Biochemist: Which surface of the target does this minibinder cover? The target is ribosome hibernation promoting factor from Paenibacillus: MAIHIHGKQMQLTQALQEYAQHKLGPLQQWFESPVDIQVSMAVQGHKHEQRVEVTIPYRGVVFRVEERQPDMYAAVDLVSDKLARKLRKFKEKARRKARYPHNPALLTRPESHEEATAVDEEDEFAVVRIKTVPVKPVDVDEAIWHMNMLDHQFHLFRNKASNELEVVYRRNDGTYGLITT

The starting binder is: SNSIAEAKQIMEIIMEDMGFGEDEREMMQQFLEILEERAEEDPDMTFEDMMEFLQDAMDYVVEFSQ

A model of the two together, with the target as the first chain:
């Protein structure tokens, strides 16, 4: 495992780097193979808000969380907790899908990752949020997998079969709906 | 063009199928109003931007209601 910490428009102290490594290091336990953890720390906005963004590419999936706090140590704590909760939910959903008759290869599809983490804007104090993910065409099963892994109620995707933007969503009875445009 | 109207229609379909009650629908309506204001202020806002905002909004509404 490697933790890569980058400061944007701020000085990274050794104490802060060691703290982030201490809090984020245990996240390796959620992955079956070594991961690279990318950490971006910045001071942003008109109130010198501390921002931490953590990105973990794994098996074609990108786990990304962000926190903004007045204190950088608090931001690291919260982003670590948020990411651990997302990883826990991801594992629980993967276990439920593996118990139903379906293709297990869908749980390991690496084609779902994108440049989400490659095009995050390095901003001045007046920040414009940039979309970081171009939408790559995927089939419906992959879109459902992304929605469940990211714990969203619905998910916009470009359908590989139709080449149109479509939406998958979770119905109240545990089945899935599809809205075509 | 068609972006905000289409996003609103999609939200109605989803809310009905998810069984949203009056409280959840009111919360989503507040987010839709915020989205409309942002879309007026940013003519470059895409359909994808709108759906990303509404995705976060709906996740919040569901979590808050539980």
């Amino acid at each position: 495992m490697a933790i890569h910490i980058h400061g944007k428009q701020m000085q990274l102290t050794q104490a802060l780097q060691e703290y982030a490594q201490h809090k984020l290091g245990p996240l390796q336990q959620w992955f079956e193979s070594p991961v690279d953890i990318q950490v971006s720390m910045a001071v942003q906005g008109h109130k010198h808000e501390q921002r931490v963004e953590v990105t973990i590419p794994y098996r074609g999936v990108v786990f990304r969380v962000e926190e903004r706090q007045p204190d950088m140590y608090a931001a690291v704590d919260l982003v670590s907790d948020k990411l651990a909760r997302k990883l826990r939910k991801f594992k629980e959903k993967a276990r439920r899908k593996a118990r139903y008759p379906h293709n297990p290869a869908l749980l390991t599809r690496p084609e779902s990752h994108e440049e989400a983490t490659a095009v995050d804007e390095e901003d001045e104090f007046a920040v414009v949020r940039i979309k970081t993910v171009p939408v790559k065409p995927v089939d419906v099963d992959e879109a459902i997998w992304h929605m469940n892994m990211l714990d969203h109620q619905f998910h916009l995707f470009r359908n590989k079969a139709s080449n149109e933007l479509e939406v998958v969503y979770r119905r109240n009875d545990g089945t899935y709906g599809l809205i075509t445009t | 063009s068609n972006s905000i109207a289409e996003a609103k229609q999609i939200m109605e379909i989803i809310m009905e199928d998810m069984g949203f009650g009056e409280d959840e629908r009111e919360m989503m309506q507040q987010f839709l109003e915020i989205l409309e204001e942002r879309a007026e202020e940013d003519p470059d806002m895409t359909f994808e931007d709108m759906m990303e905002f509404l995705q976060d909004a709906m996740d919040y509404v569901v979590e808050f209601s539980q």

Structural biologist: Its first and third helices cover a hydrophobic patch of strands formed by target Phe154, Leu156, Leu165, Val167, Tyr169 and Ile179, bordered by the polar His152, Gln153 and Arg171. Every structure and outcome here is a computed prediction, not a laboratory measurement.

Biochemist: Binder Asp17 pairs with target Arg171 and Tyr169, Glu48 lies against target Leu156 and Leu165, and Asp59 hydrogen-bonds to target His152 and the Gln153 backbone. How does Asp17→Glu/Glu48→Asp/Asp59→Gln compare with the start?

Structural biologist: It is predicted to fall far short, with no reliable placement on the target. The polar contacts may need exact reach and charge, but the three effects cannot be separated.

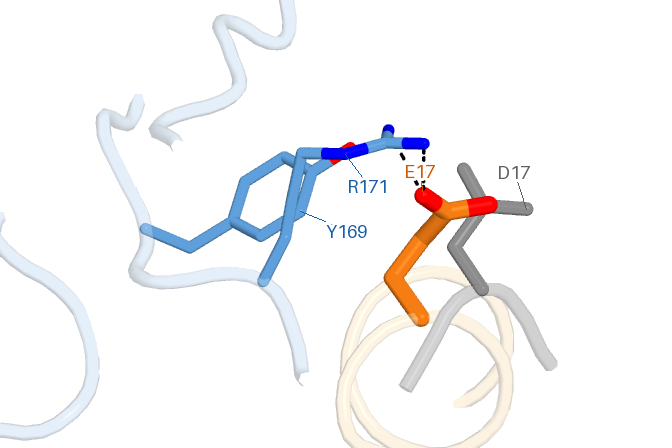
Asp17→Glu near target Tyr169 and Arg171, with the old side chain gray, the new one orange and target residues blue. Throughout, dashed lines are the polar contacts of just the one model drawn; the text follows the consensus of the predictions, so the two can differ.

Biochemist: Ile14, in helix 1, touches target Phe154, Tyr169 and Ile179. Would Ile14→Met hurt the grip?

Structural biologist: No, it should improve it, and this mutant becomes the incumbent. Methionine keeps Phe154 and Tyr169 as the binder shifts; binder Met18 gains target Tyr169, while Ile10 loses target Val167. A flexible side chain may let this version settle better.

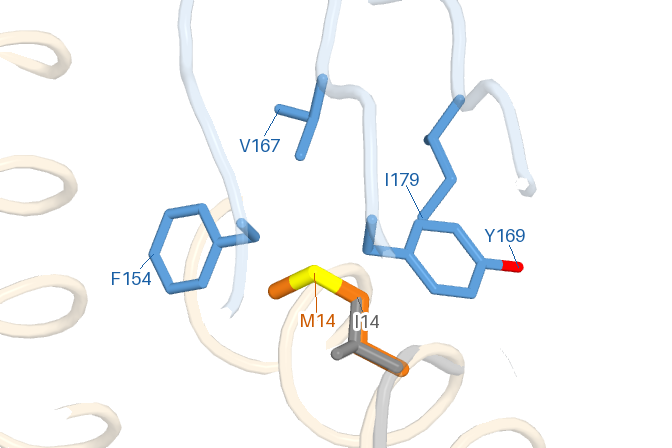
Ile14→Met among target Phe154, Val167, Tyr169 and Ile179, with the old binder overlaid on the new pose.

Biochemist: Asp17 and Asp59 hold the polar border, and Val62 touches target Gln153. Does Asp17→Ser/Asp59→Gln/Val62→Gln hold on as well?

Structural biologist: No, the predicted hold is far poorer, and no dependable pose emerges. Removing both carboxylates plausibly undermines that border.

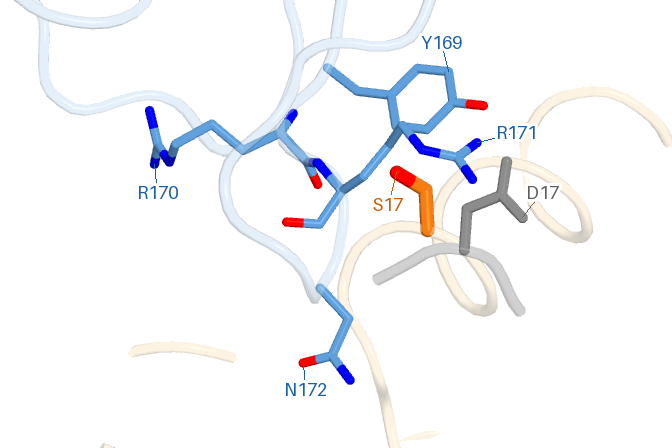
Asp17→Ser, overlaid on the earlier pose, near target Tyr169, Arg171 and Asn172.

Biochemist: Met58, in helix 3, rests on target Gln153 and Phe154. Does Met58→Gln strengthen or weaken the complex?

Structural biologist: It weakens the modelled complex. In a shifted pose, glutamine hydrogen-bonds to target His152 and the backbone of Gln153 and Phe154, but binder Met51 and Glu48 lose some packing. The new bonds may not repay the cost of burying an amide.

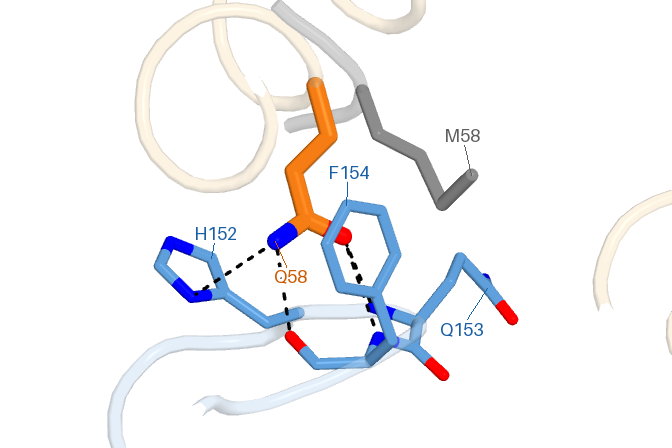
Met58→Gln beside target His152, Gln153 and Phe154, with the old binder overlaid on the new pose.

Biochemist: Asp17 contacts target Tyr169, Arg171 and the Asn172 backbone. How does Asp17→Ser alone compare with the incumbent?

Structural biologist: Its predicted affinity is far lower. The pose moves, and serine keeps the hydrogen bonds but loses the salt bridge to Arg171, suggesting that the negative charge matters.

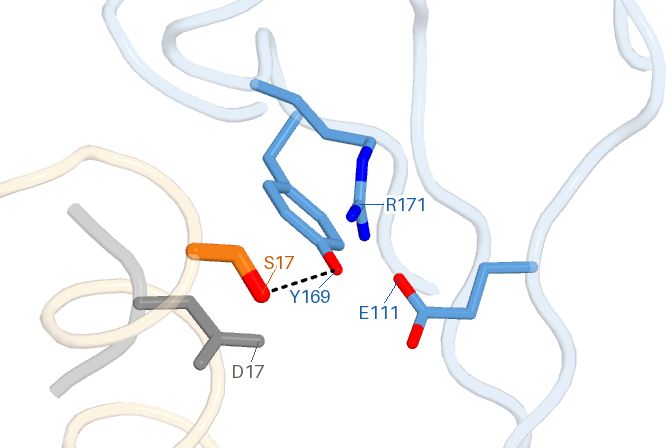
Asp17→Ser with target Glu111, Tyr169 and Arg171.

Biochemist: Met14 touches target Phe154 and Tyr169, Met18 target Gln153 and Tyr169, and Phe31, in helix 2, target Val61. Would Met14→Arg/Met18→Arg/Phe31→Val hurt binding?

Structural biologist: Yes, severely by this prediction, which finds no convincing pose. A charge at position 14 could be costly against the hydrophobic patch, though no mutation is isolated here.

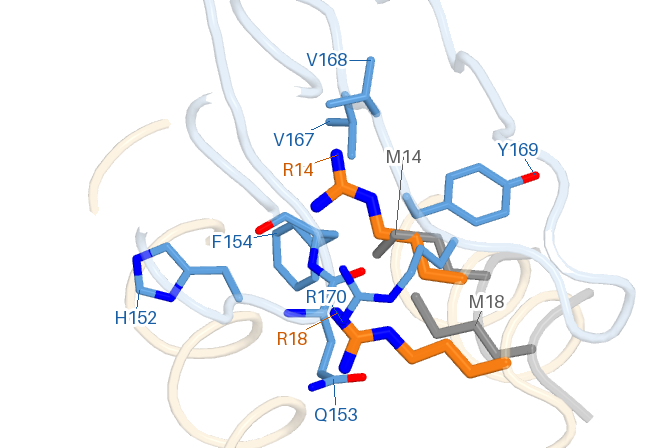
Met18→Arg and Met14→Arg, overlaid on the earlier pose, near target Gln153, Phe154 and Tyr169.

Biochemist: Ile13 leans on target Ile179, Met14 covers the aromatic pair, and Phe64 has no steady partner. Does Ile13→Val/Met14→Ser/Phe64→Leu hold on as well as before?

Structural biologist: No, it is expected to hold far less well, and its placement is uncertain. Smaller side chains in helix 1 may leave the patch poorly covered.

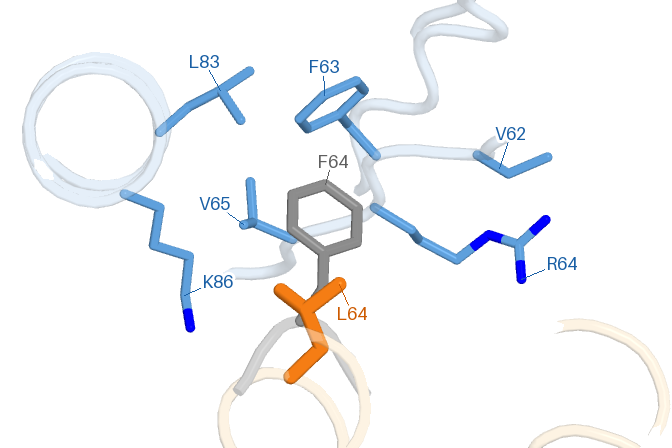
Phe64→Leu, overlaid on the earlier pose, near target Phe63, Val65, Leu83 and Lys86.

Biochemist: Leu54, in helix 3, only grazes target Phe154. Does Leu54→Lys strengthen or weaken the complex?

Structural biologist: It greatly weakens predicted binding, leaving no trustworthy pose. Leucine probably supports the binder's own core, where a charge would be disruptive.

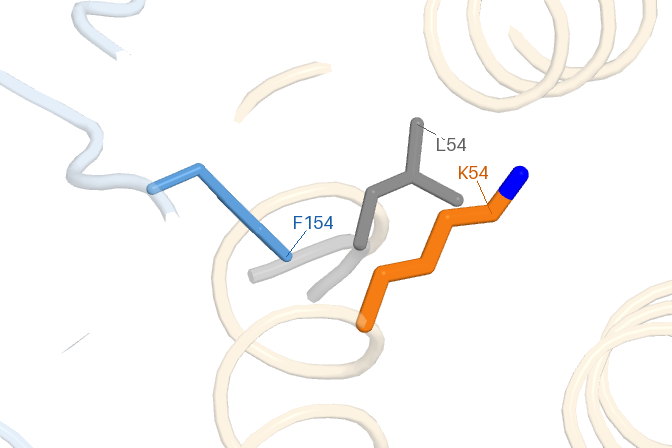
Leu54→Lys near target Phe154.

Biochemist: Asp23 has no stable target contact, Phe31 meets target Val61, and Gln55 lies on target His152 and Phe154, bonding to the latter's backbone. How does Asp23→Leu/Phe31→Tyr/Gln55→Arg compare?

Structural biologist: It outperforms the incumbent in the prediction, so all three mutations carry forward. The pose shifts, Arg55 keeps the packing without the hydrogen bond, and neither Leu23 nor Tyr31 steadily touches the target. The contacts do not explain the gain.

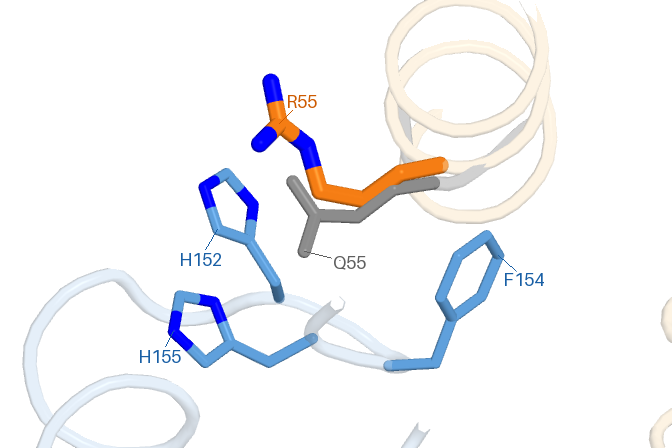
Gln55→Arg beside target His152, Phe154 and His155.

Biochemist: Ile13 contacts target Ile179, Met18 target Gln153 and Tyr169, and Val62 target Gln153. Would Ile13→Phe/Met18→Glu/Val62→Ala loosen the grip?

Structural biologist: Yes, it should loosen it greatly. Phe13 and Ala62 keep their partners, but Glu18 loses Gln153, and binder Phe47 leaves target Leu165 as the pose moves. An acid next to binder Asp17 may be unfavorable, although the size changes could also contribute.

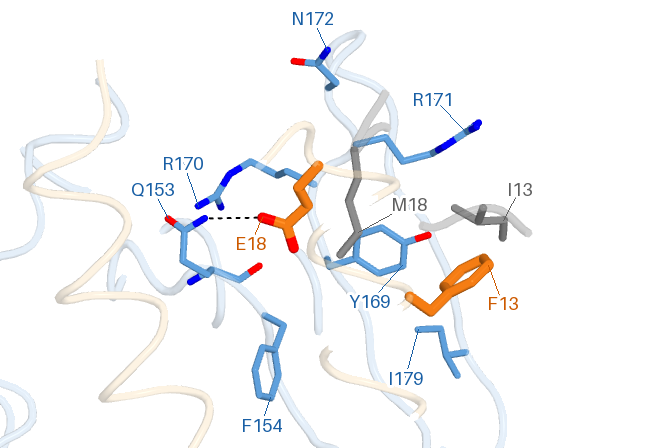
Met18→Glu and Ile13→Phe with target Gln153, Tyr169 and Ile179.

Biochemist: Met18 has those same partners, while Glu22 and Tyr60 have no steady ones. Does Met18→Arg/Glu22→Arg/Tyr60→Phe still hold on as well?

Structural biologist: Yes, and even better in the model, making it the incumbent. Arg18 hydrogen-bonds to target Gln153, Asn172 and the Arg170 backbone. Phe60 reaches a second hydrophobic patch, target Val61, Val62, Phe63 and Phe90, while Arg22 makes no steady contact. Either the polar network or the added burial could explain the gain.

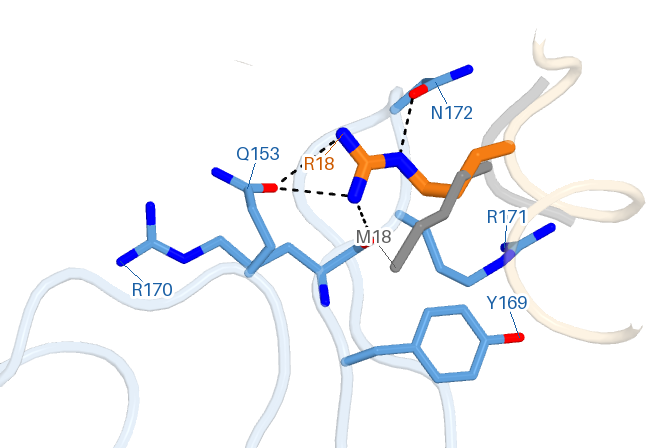
Met18→Arg near target Gln153, Arg170 and Asn172, with the old binder overlaid on the new pose.

Biochemist: Glu48 touches target Leu156, Asp56 brushes target Lys97 and His152, and Met58 sits on target Gln153 and Phe154. Does Glu48→Val/Asp56→Met/Met58→Gln strengthen or weaken binding?

Structural biologist: It is predicted to weaken it. Val48 and Gln58 keep those partners and Met56 finds target Val128 and Ile130, but binder Ile10 loses target Val167 and Glu26 approaches the like-charged target Glu53. Glutamine at 58 is a reasonable suspect, given its earlier showing alone.

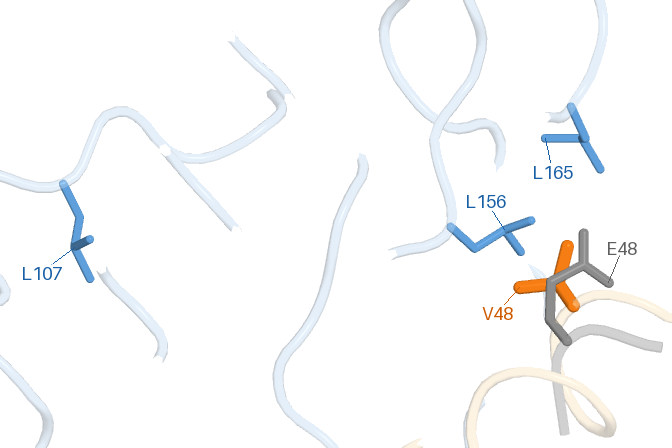
Glu48→Val with target Leu107, Leu156 and Leu165.

Biochemist: Gln30 skims target Val62 and Arg64, loop residue Asp42 has no steady partner, and Leu54 grazes target Phe154. How does Gln30→Arg/Asp42→Glu/Leu54→Tyr compare with the incumbent?

Structural biologist: Its computed binding falls short. Arg30 and Glu42 make no lasting contact and Tyr54 remains marginal, though binder Met14 gains target Val167. The interface offers little explanation; tyrosine might crowd the binder's core.

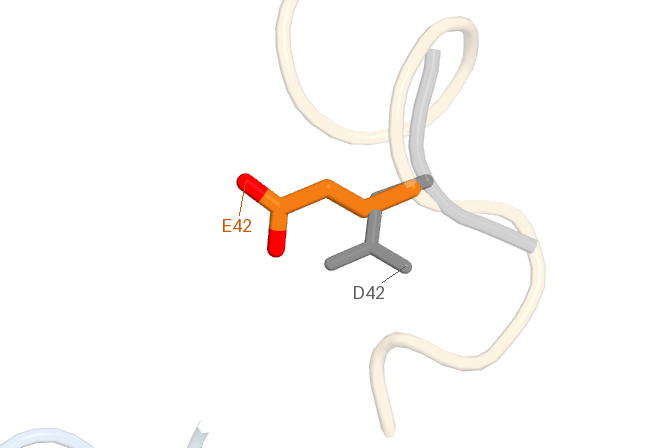
Asp42→Glu, with the old binder overlaid on the new pose and no target residue close enough to draw.

Biochemist: Glu6 touches target Thr181, Arg38 has no regular partner, and Asp49 just reaches target Asn103. Would Glu6→Lys/Arg38→Met/Asp49→Gln hurt the grip?

Structural biologist: No, binding should hold about steady, and the incumbent stays. Despite a shift, Lys6 keeps Thr181, while the other two lack steady contacts. These positions seem peripheral.

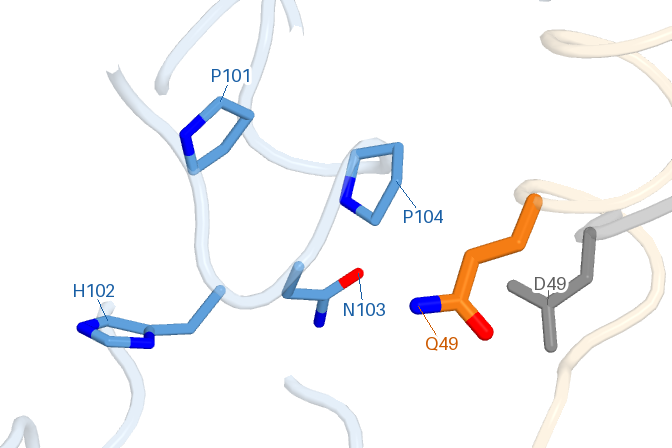
Asp49→Gln near target Pro101, His102, Asn103 and Pro104.

Biochemist: Does Glu6→Lys alone, at that contact with target Thr181, hold on as well?

Structural biologist: Yes, about as well in the prediction, so it is not adopted. Lysine also rests on Thr181, suggesting that this contact is indifferent to the sign of the charge.

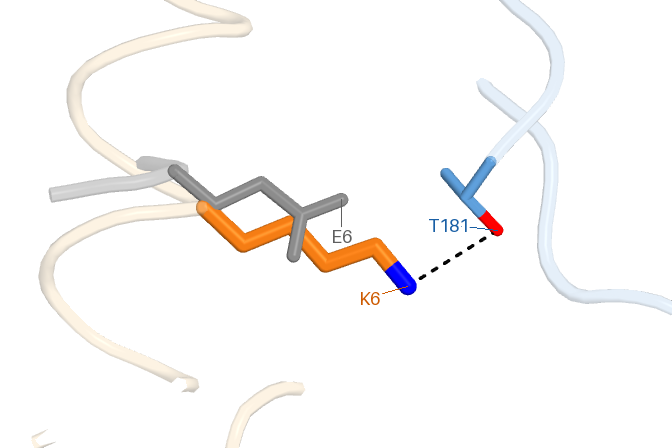
Glu6→Lys beside target Thr181.

Biochemist: Arg18 bonds to target Gln153, Arg170 and Asn172, while Arg55 and Met58 together cover target His152 through Phe154. Does Arg18→Gln/Arg55→Lys/Met58→Phe strengthen or weaken the complex?

Structural biologist: It sharply weakens the modelled complex. Lys55 and Phe58 retain their partners in a shifted pose, but Gln18 keeps only the bond to the Arg170 backbone. Losing arginine's reach is a likely cause, though not an isolated one.

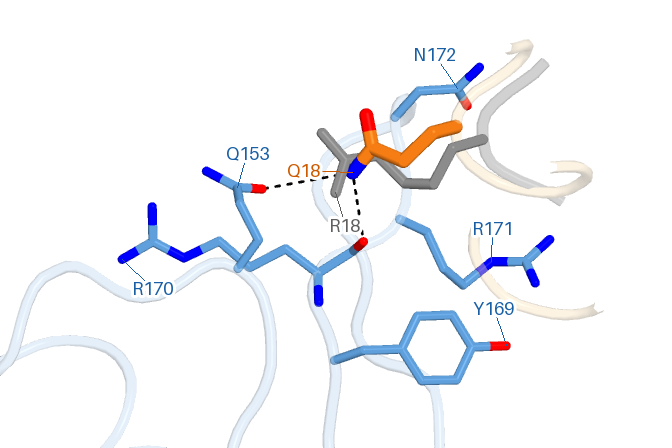
Arg18→Gln near target Gln153, Arg170, Arg171 and Asn172.

Biochemist: Met14 now touches target Phe154, Tyr169 and Ile179. How does the reversal Met14→Ile compare?

Structural biologist: It closely matches the incumbent's predicted affinity, and methionine stays. Isoleucine reaches the same residues, so methionine's earlier advantage apparently depends on the surrounding sequence or pose.

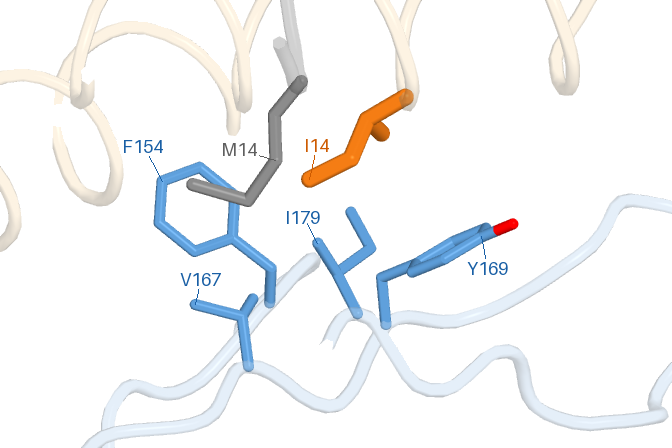
Met14→Ile among target Phe154, Val167, Tyr169 and Ile179.

Biochemist: Which design is best overall?

Structural biologist: The one carrying Ile14→Met/Met18→Arg/Glu22→Arg/Asp23→Leu/Phe31→Tyr/Gln55→Arg/Tyr60→Phe. It has a confidently modelled interface and is predicted to bind far better than the start: SNSIAEAKQIMEIMMEDRGFGRLEREMMQQYLEILEERAEEDPDMTFEDMMEFLRDAMDFVVEFSQ

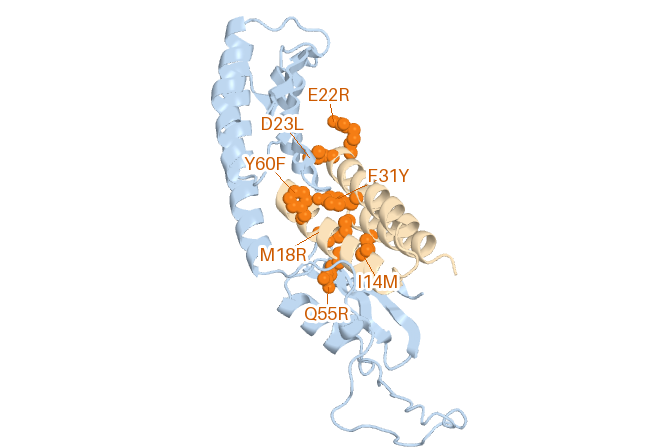
The whole final complex, with the target pale blue, the binder pale orange and side chains that differ from the start as orange spheres.

Biochemist: What does this target want from a binder?

Structural biologist: The predictions favor hydrophobic cover for the strands around target Phe154, supplied by binder Ile10, Met11, Ile13, Phe47, Met51, Met58 and either methionine or isoleucine at 14. At the polar border, they favor Asp17 facing target Arg171, with Arg18 bonding to target Gln153 and Asn172 and Asp59 to target His152, although positions 18 and 59 change only alongside others.

The best design also sets aromatic Phe60 and Phe64 on the patch around target Phe63, flanked by salt bridges from binder Glu26 and Glu63 to target Arg64 and Lys93, respectively. Position 6 tolerates either charge. The predictions argue against removing the charge at 17, putting glutamine at 58 or lysine at 54, and, less certainly, placing polar side chains at 14.